Student: The target is a BON domain-containing protein from Rhodobacterales.

Target sequence: MASWERSNHPSVVGRAHILDALRQLKPPASLSVTQITVEGKAATITGRLTRDGHGLFLFCQILRFTTPERSQIAQIISVEQKER

Starting binder: MDEKKKKEIVKKFEKIVKELVEDGFSLKALLNFFPILLVESGAYRLTKEEAEFVKKEYEKILKKYYPDEFKNKKFKIKVEEENGSSFVTFKFEN

Tutor: Every structure and every effect on binding here comes from computation, not experiment.

Student: In the first step, do the binder swaps leucine 31 to tryptophan and proline 35 to histidine compromise predicted binding?

Tutor: Yes, severely. In the binder's second helix, Leu31 rested on target Pro28, and Pro35 nestled among target Leu31, Val33, Ile45, Phe59 and Gln61. The variant cannot be placed reliably, perhaps because larger rings crowd this site. The start remains the parent sequence, which only an improvement replaces.

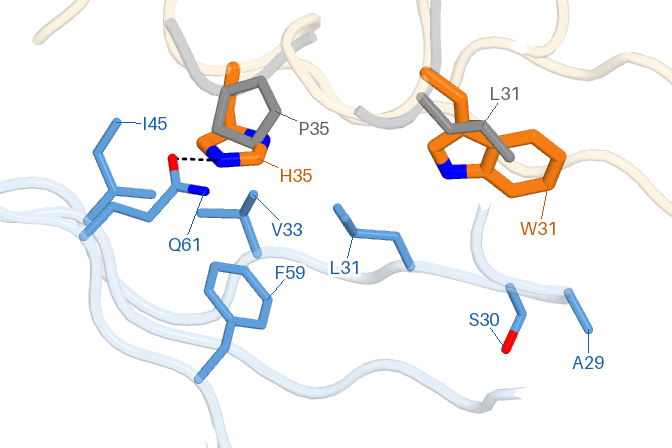
Leucine 31 to tryptophan and proline 35 to histidine near target Val33, Ile45 and Phe59, with old side chains gray, new ones orange and target residues blue. Throughout, dashed lines are the polar contacts of just the one model drawn; the text goes by what most predictions agree on, which may be fewer bonds.

Student: Are leucine 31 to arginine and lysine 91 to methionine deleterious?

Tutor: No, they are predicted to be advantageous, and both carry forward. Arg31 keeps the contact with target Pro28, hydrogen-bonds to its backbone and reaches Pro27. Met91, in the second strand, makes no lasting contact, though neither swap is tested alone.

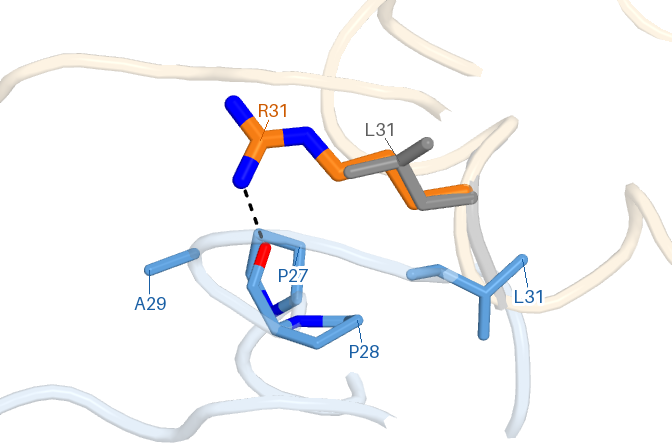
Leucine 31 to arginine beside target Pro27 and Pro28.

Student: If the parent sequence acquires leucine 38 to methionine and asparagine 94 to aspartate, which way would binding move?

Tutor: Sharply downward, most likely. Met38 touches target Val33 and Ile36 as leucine did. The binder's terminal residue loses its hydrogen bond to target Asp52, plausibly through charge repulsion, and binder Asn32 loses its bonds to the target backbone.

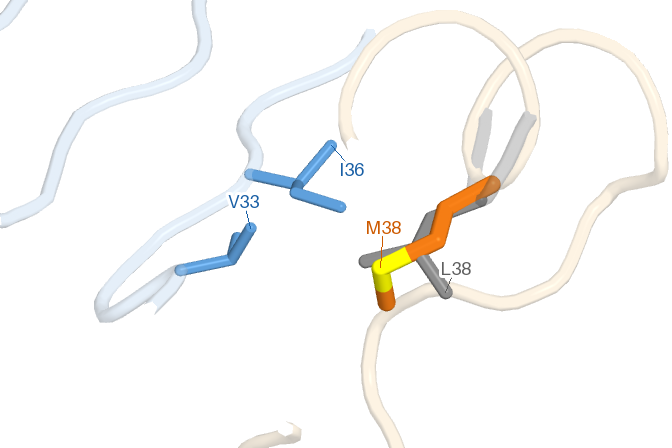
Leucine 38 to methionine beside target Val33 and Ile36.

Student: Do asparagine 32 to serine and threonine 89 to tyrosine give the target a stronger partner?

Tutor: No, a much weaker one in the model. From the second helix, Asn32 hydrogen-bonded to the backbone of target Leu22 and Leu25, which serine seems too short to reach. On the second strand, Thr89 lay against target Ser32, while tyrosine only grazes Val33 and Thr34.

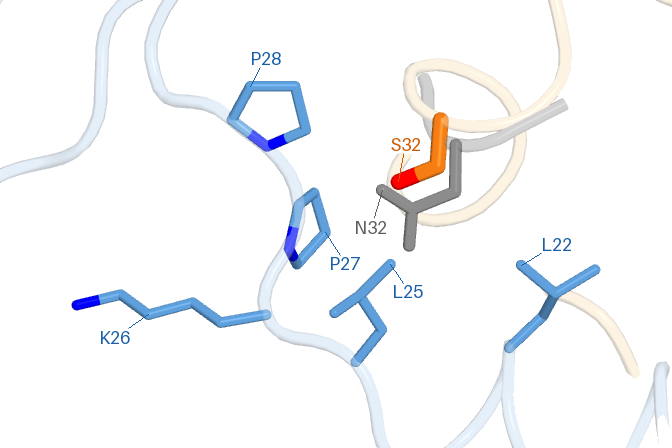
Asparagine 32 to serine near target Leu22 and Leu25.

Student: Do arginine 31 to leucine and phenylalanine 87 to tyrosine impair binding?

Tutor: Yes, predicted binding is badly impaired. Binder Leu31 gives up the hydrogen bond to target Pro28 and the contact with Pro27. Tyr87, on the second strand, adds contacts with target Gln35 and Ile36, including a hydrogen bond, so extra contacts guarantee nothing.

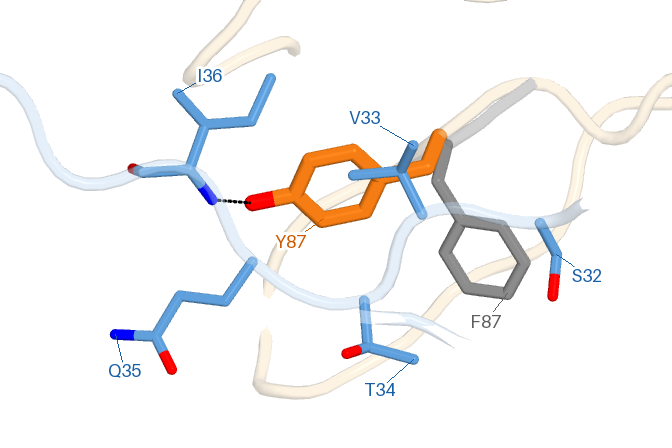
Phenylalanine 87 to tyrosine along target Val33 to Ile36.

Student: Do isoleucine 36 to aspartate and asparagine 94 to arginine compromise binding relative to the parent sequence?

Tutor: Yes, the computed loss is large. Binder Ile36 covered target Leu63, Ile73 and Ile76, whereas aspartate retains only Leu63, and burying a charge there is probably costly. Arg94 also loses the bond to target Asp52, despite its opposite charge.

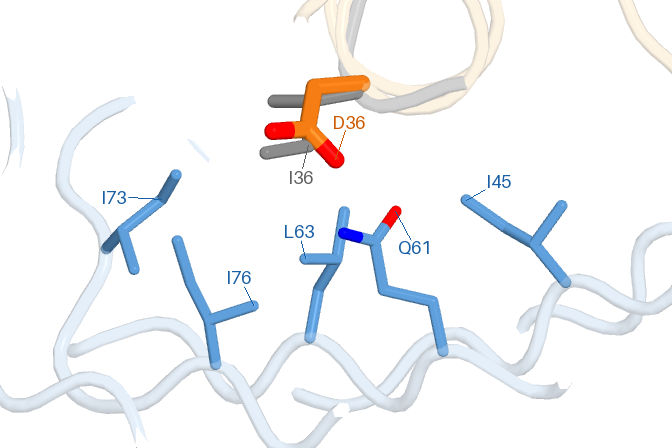
Isoleucine 36 to aspartate near target Leu63, Ile73 and Ile76.

Student: Is a step with leucine 20 to glutamine, valine 88 to glutamate and phenylalanine 90 to tryptophan deleterious?

Tutor: Yes, deleterious by prediction. Gln20, in the first helix, loses a faint contact with target Leu19, and Glu88 only brushes the target. Position 90 switches its backbone hydrogen bond from target Leu31 to Val33, suggesting that the paired strands slip out of register.

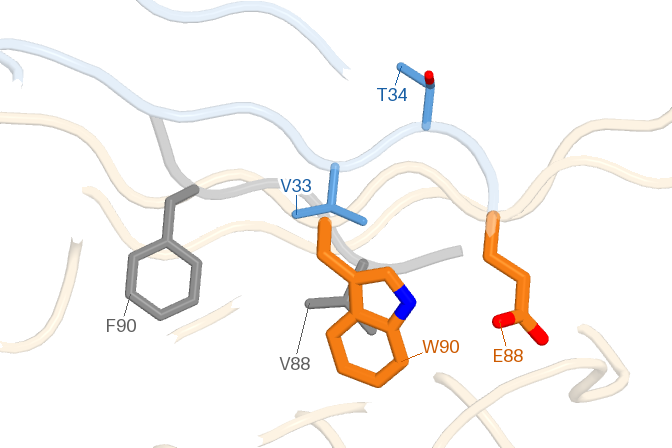
Phenylalanine 90 to tryptophan and valine 88 to glutamate near target Val33 and Thr34, with the old binder laid onto the new pose.

Student: With aspartate 23 to glutamate, arginine 31 to leucine and valine 88 to isoleucine, where would binding go?

Tutor: Upward, most likely, and all three enter the parent sequence. The longer Glu23, in the first helix, adds salt bridges to target Arg15 and Arg23 and touches Leu19. Ile88 gains a backbone hydrogen bond with target Val33. Leu31 again gives up arginine's hydrogen bond, so that bond appears dispensable.

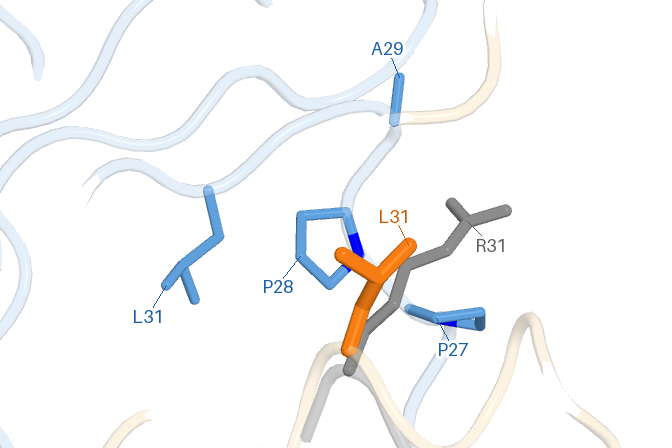
Arginine 31 to leucine beside target Pro27 and Pro28.

Student: Would phenylalanine 25 to serine and threonine 89 to valine make a stronger partner?

Tutor: No, a far weaker one is expected. From a binder loop, Phe25 covered Leu19, Leu22 and Arg23 on the target's helix, which little serine leaves mostly uncovered. Val89 lacks the hydroxyl that bonded to target Ser32, and binder Glu23 loses its bridge to Arg15.

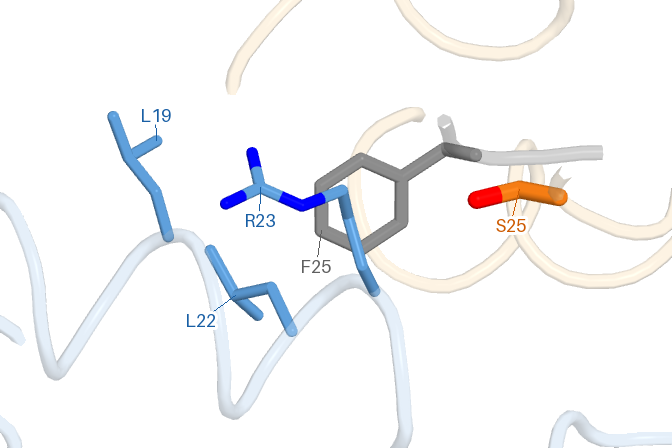
Phenylalanine 25 to serine near target Leu19, Leu22 and Arg23.

Student: Do asparagine 32 to alanine, phenylalanine 33 to leucine and methionine 91 to glutamate impair binding?

Tutor: Yes, heavily, in the model. Ala32 cannot hydrogen-bond through its side chain to target Leu25. Leu33 keeps target Leu22 but misses Leu19, which the larger ring reached, and Glu91 drops methionine's contact with target Ser30.

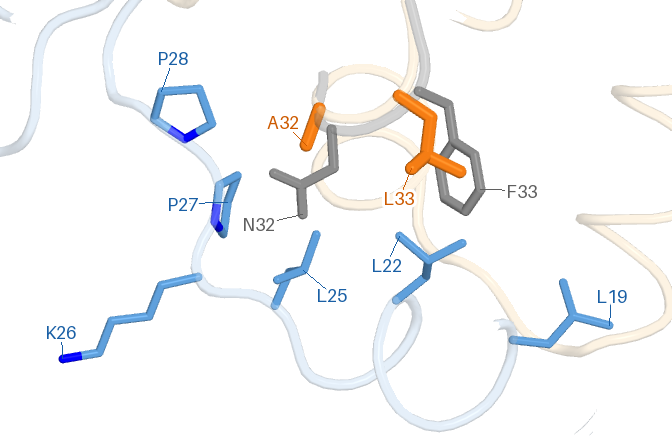
Asparagine 32 to alanine and phenylalanine 33 to leucine near target Leu19, Leu22 and Leu25.

Student: Is binding compromised by phenylalanine 25 to valine, proline 35 to glutamine and isoleucine 36 to histidine?

Tutor: Yes, the prediction worsens. Val25 keeps only target Arg23. Gln35 and His36 both hydrogen-bond to target Gln61, but between them give up target Leu31, Val33, Phe59 and Ile73. Polar bonds seem poor compensation for that hydrophobic contact.

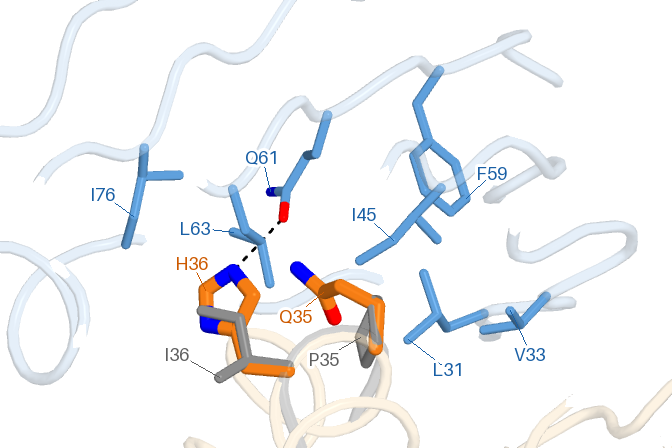
Proline 35 to glutamine and isoleucine 36 to histidine around target Ile45, Gln61 and Leu63.

Student: Are phenylalanine 87 to tyrosine and threonine 89 to asparagine deleterious?

Tutor: Yes, they lower predicted binding. Tyr87 adds a hydrogen bond to the backbone of target Thr34, and Asn89 adds one to Val33 while keeping Ser32. However, binder Ile88 loses its backbone bond to Val33, so strand pairing may suffer.

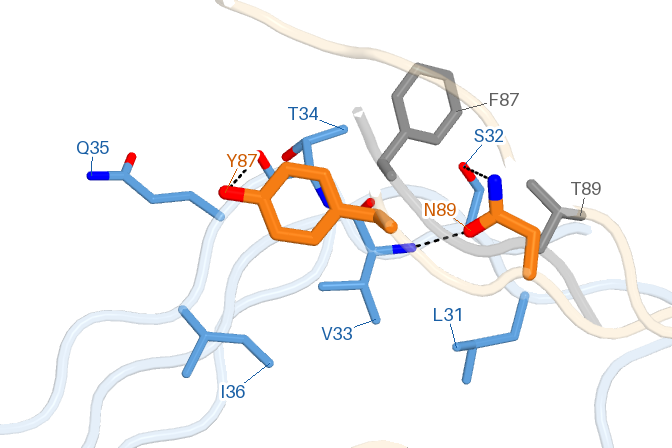
Phenylalanine 87 to tyrosine and threonine 89 to asparagine along target Ser32 to Gln35.

Student: Suppose the parent sequence takes phenylalanine 25 to glutamine and tyrosine 44 to phenylalanine. Which way does binding move?

Tutor: Probably far downward. Gln25 lets go of target Leu19 and Leu22, as serine and valine did. In another binder loop, Phe44 still touches target Ile36 and Val38 but has no hydroxyl for Arg70.

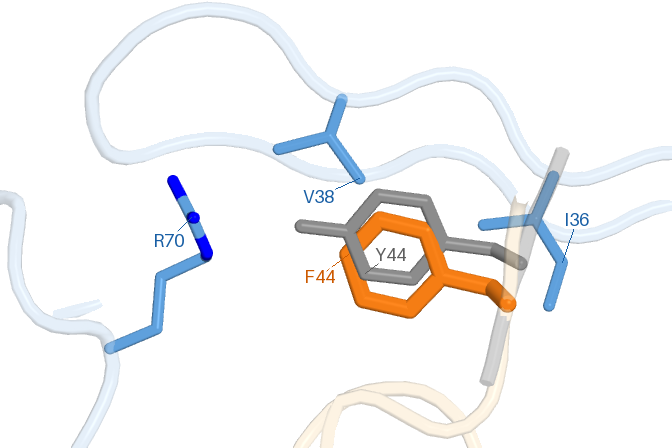
Tyrosine 44 to phenylalanine near target Ile36, Val38 and Arg70.

Student: Does the target get a stronger partner from asparagine 32 to valine and phenylalanine 90 to valine?

Tutor: No, a much weaker one, as modelled. Val32 still touches target Leu25 and Pro27 but loses the hydrogen bond, suggesting that contact alone is insufficient. Val90 keeps its backbone bond to target Leu31, while binder Tyr44 loses its bond to target Arg70.

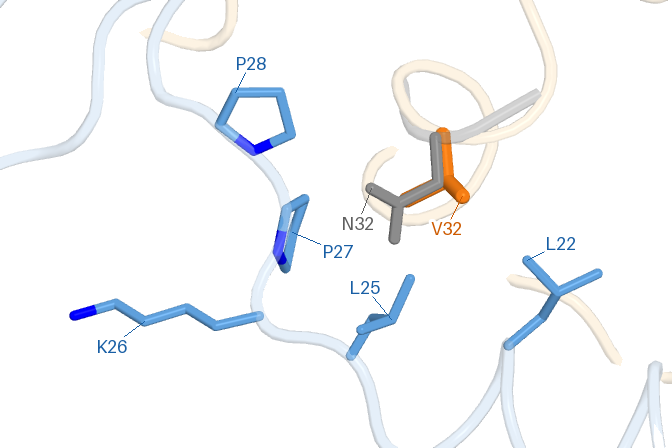
Asparagine 32 to valine beside target Leu25 and Pro27.

Student: Do glutamate 40 to isoleucine and phenylalanine 92 to tyrosine impair binding?

Tutor: No, they improve predicted binding, and both are kept. Ile40, in the second helix, meets target Phe65 and Ile73 as glutamate did, and Tyr92 preserves the backbone bond to target Ala29. Unchanged contacts don't explain the gain, though an uncharged side chain may suit those greasy neighbours better.

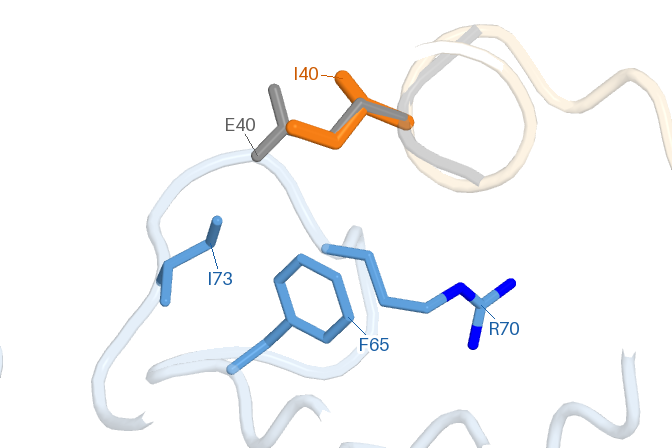
Glutamate 40 to isoleucine beside target Phe65 and Ile73.

Student: Do lysine 28 to arginine and threonine 89 to aspartate compromise binding?

Tutor: Yes, the model says so. Arg28, in the second helix, keeps target Pro27, bonds to its backbone and adds a salt bridge to Asp52. Asp89 retains the bond to target Ser32. These contacts leave the decline unexplained.

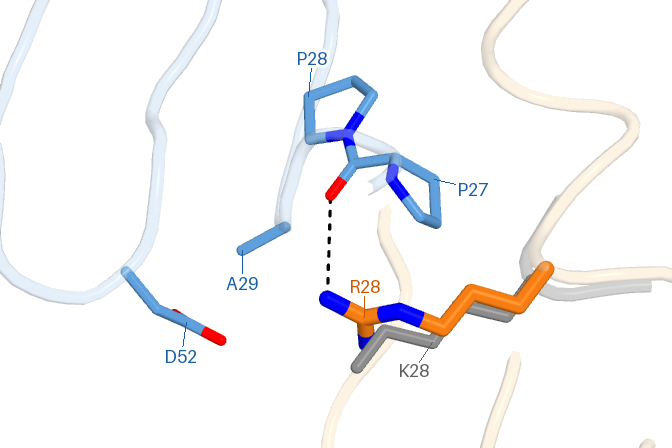
Lysine 28 to arginine near target Pro27 and Asp52.

Student: Which design comes out best?

Tutor: The parent sequence with Glu23, Ile40, Ile88, Met91 and Tyr92. Its interface is confidently modelled, and it is predicted to bind far better than the start.

Final binder: MDEKKKKEIVKKFEKIVKELVEEGFSLKALLNFFPILLVISGAYRLTKEEAEFVKKEYEKILKKYYPDEFKNKKFKIKVEEENGSSFITFMYEN

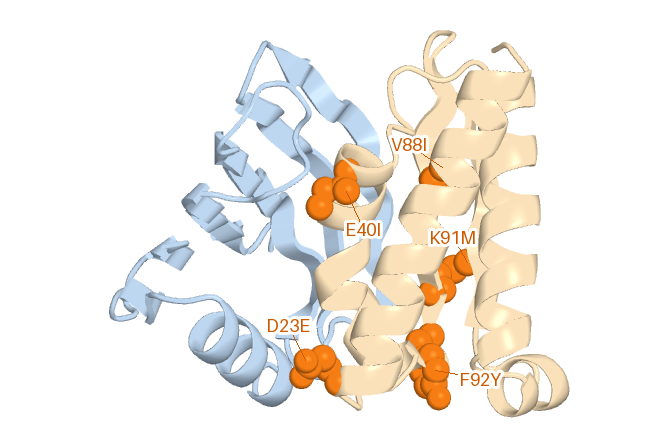
The final complex, with the target pale blue, the binder pale orange and side chains that differ from the start as orange spheres.

Student: What does this target want from a binder?

Tutor: Swaps came in groups, so individual preferences are inferences. The predictions favor Phe25 and Phe33 against target Leu19 and Leu22, with Glu23 near its Arg23. Along the binder's second helix, they favor compact Pro35 and hydrophobic Ile36, Leu38, Val39 and Ile40 over the target's sheet. They also favor binder Asn32, Tyr44 and Thr89 hydrogen-bonding to target Leu25, Arg70 and Ser32 respectively, and binder positions 88, 90 and 92 pairing with the backbone of target Val33, Leu31 and Ala29. They disfavor shrinking Phe25, replacing Asn32 or Thr89, putting polar side chains at 35 or 36, and gaining hydrogen bonds at the expense of packing or strand pairing.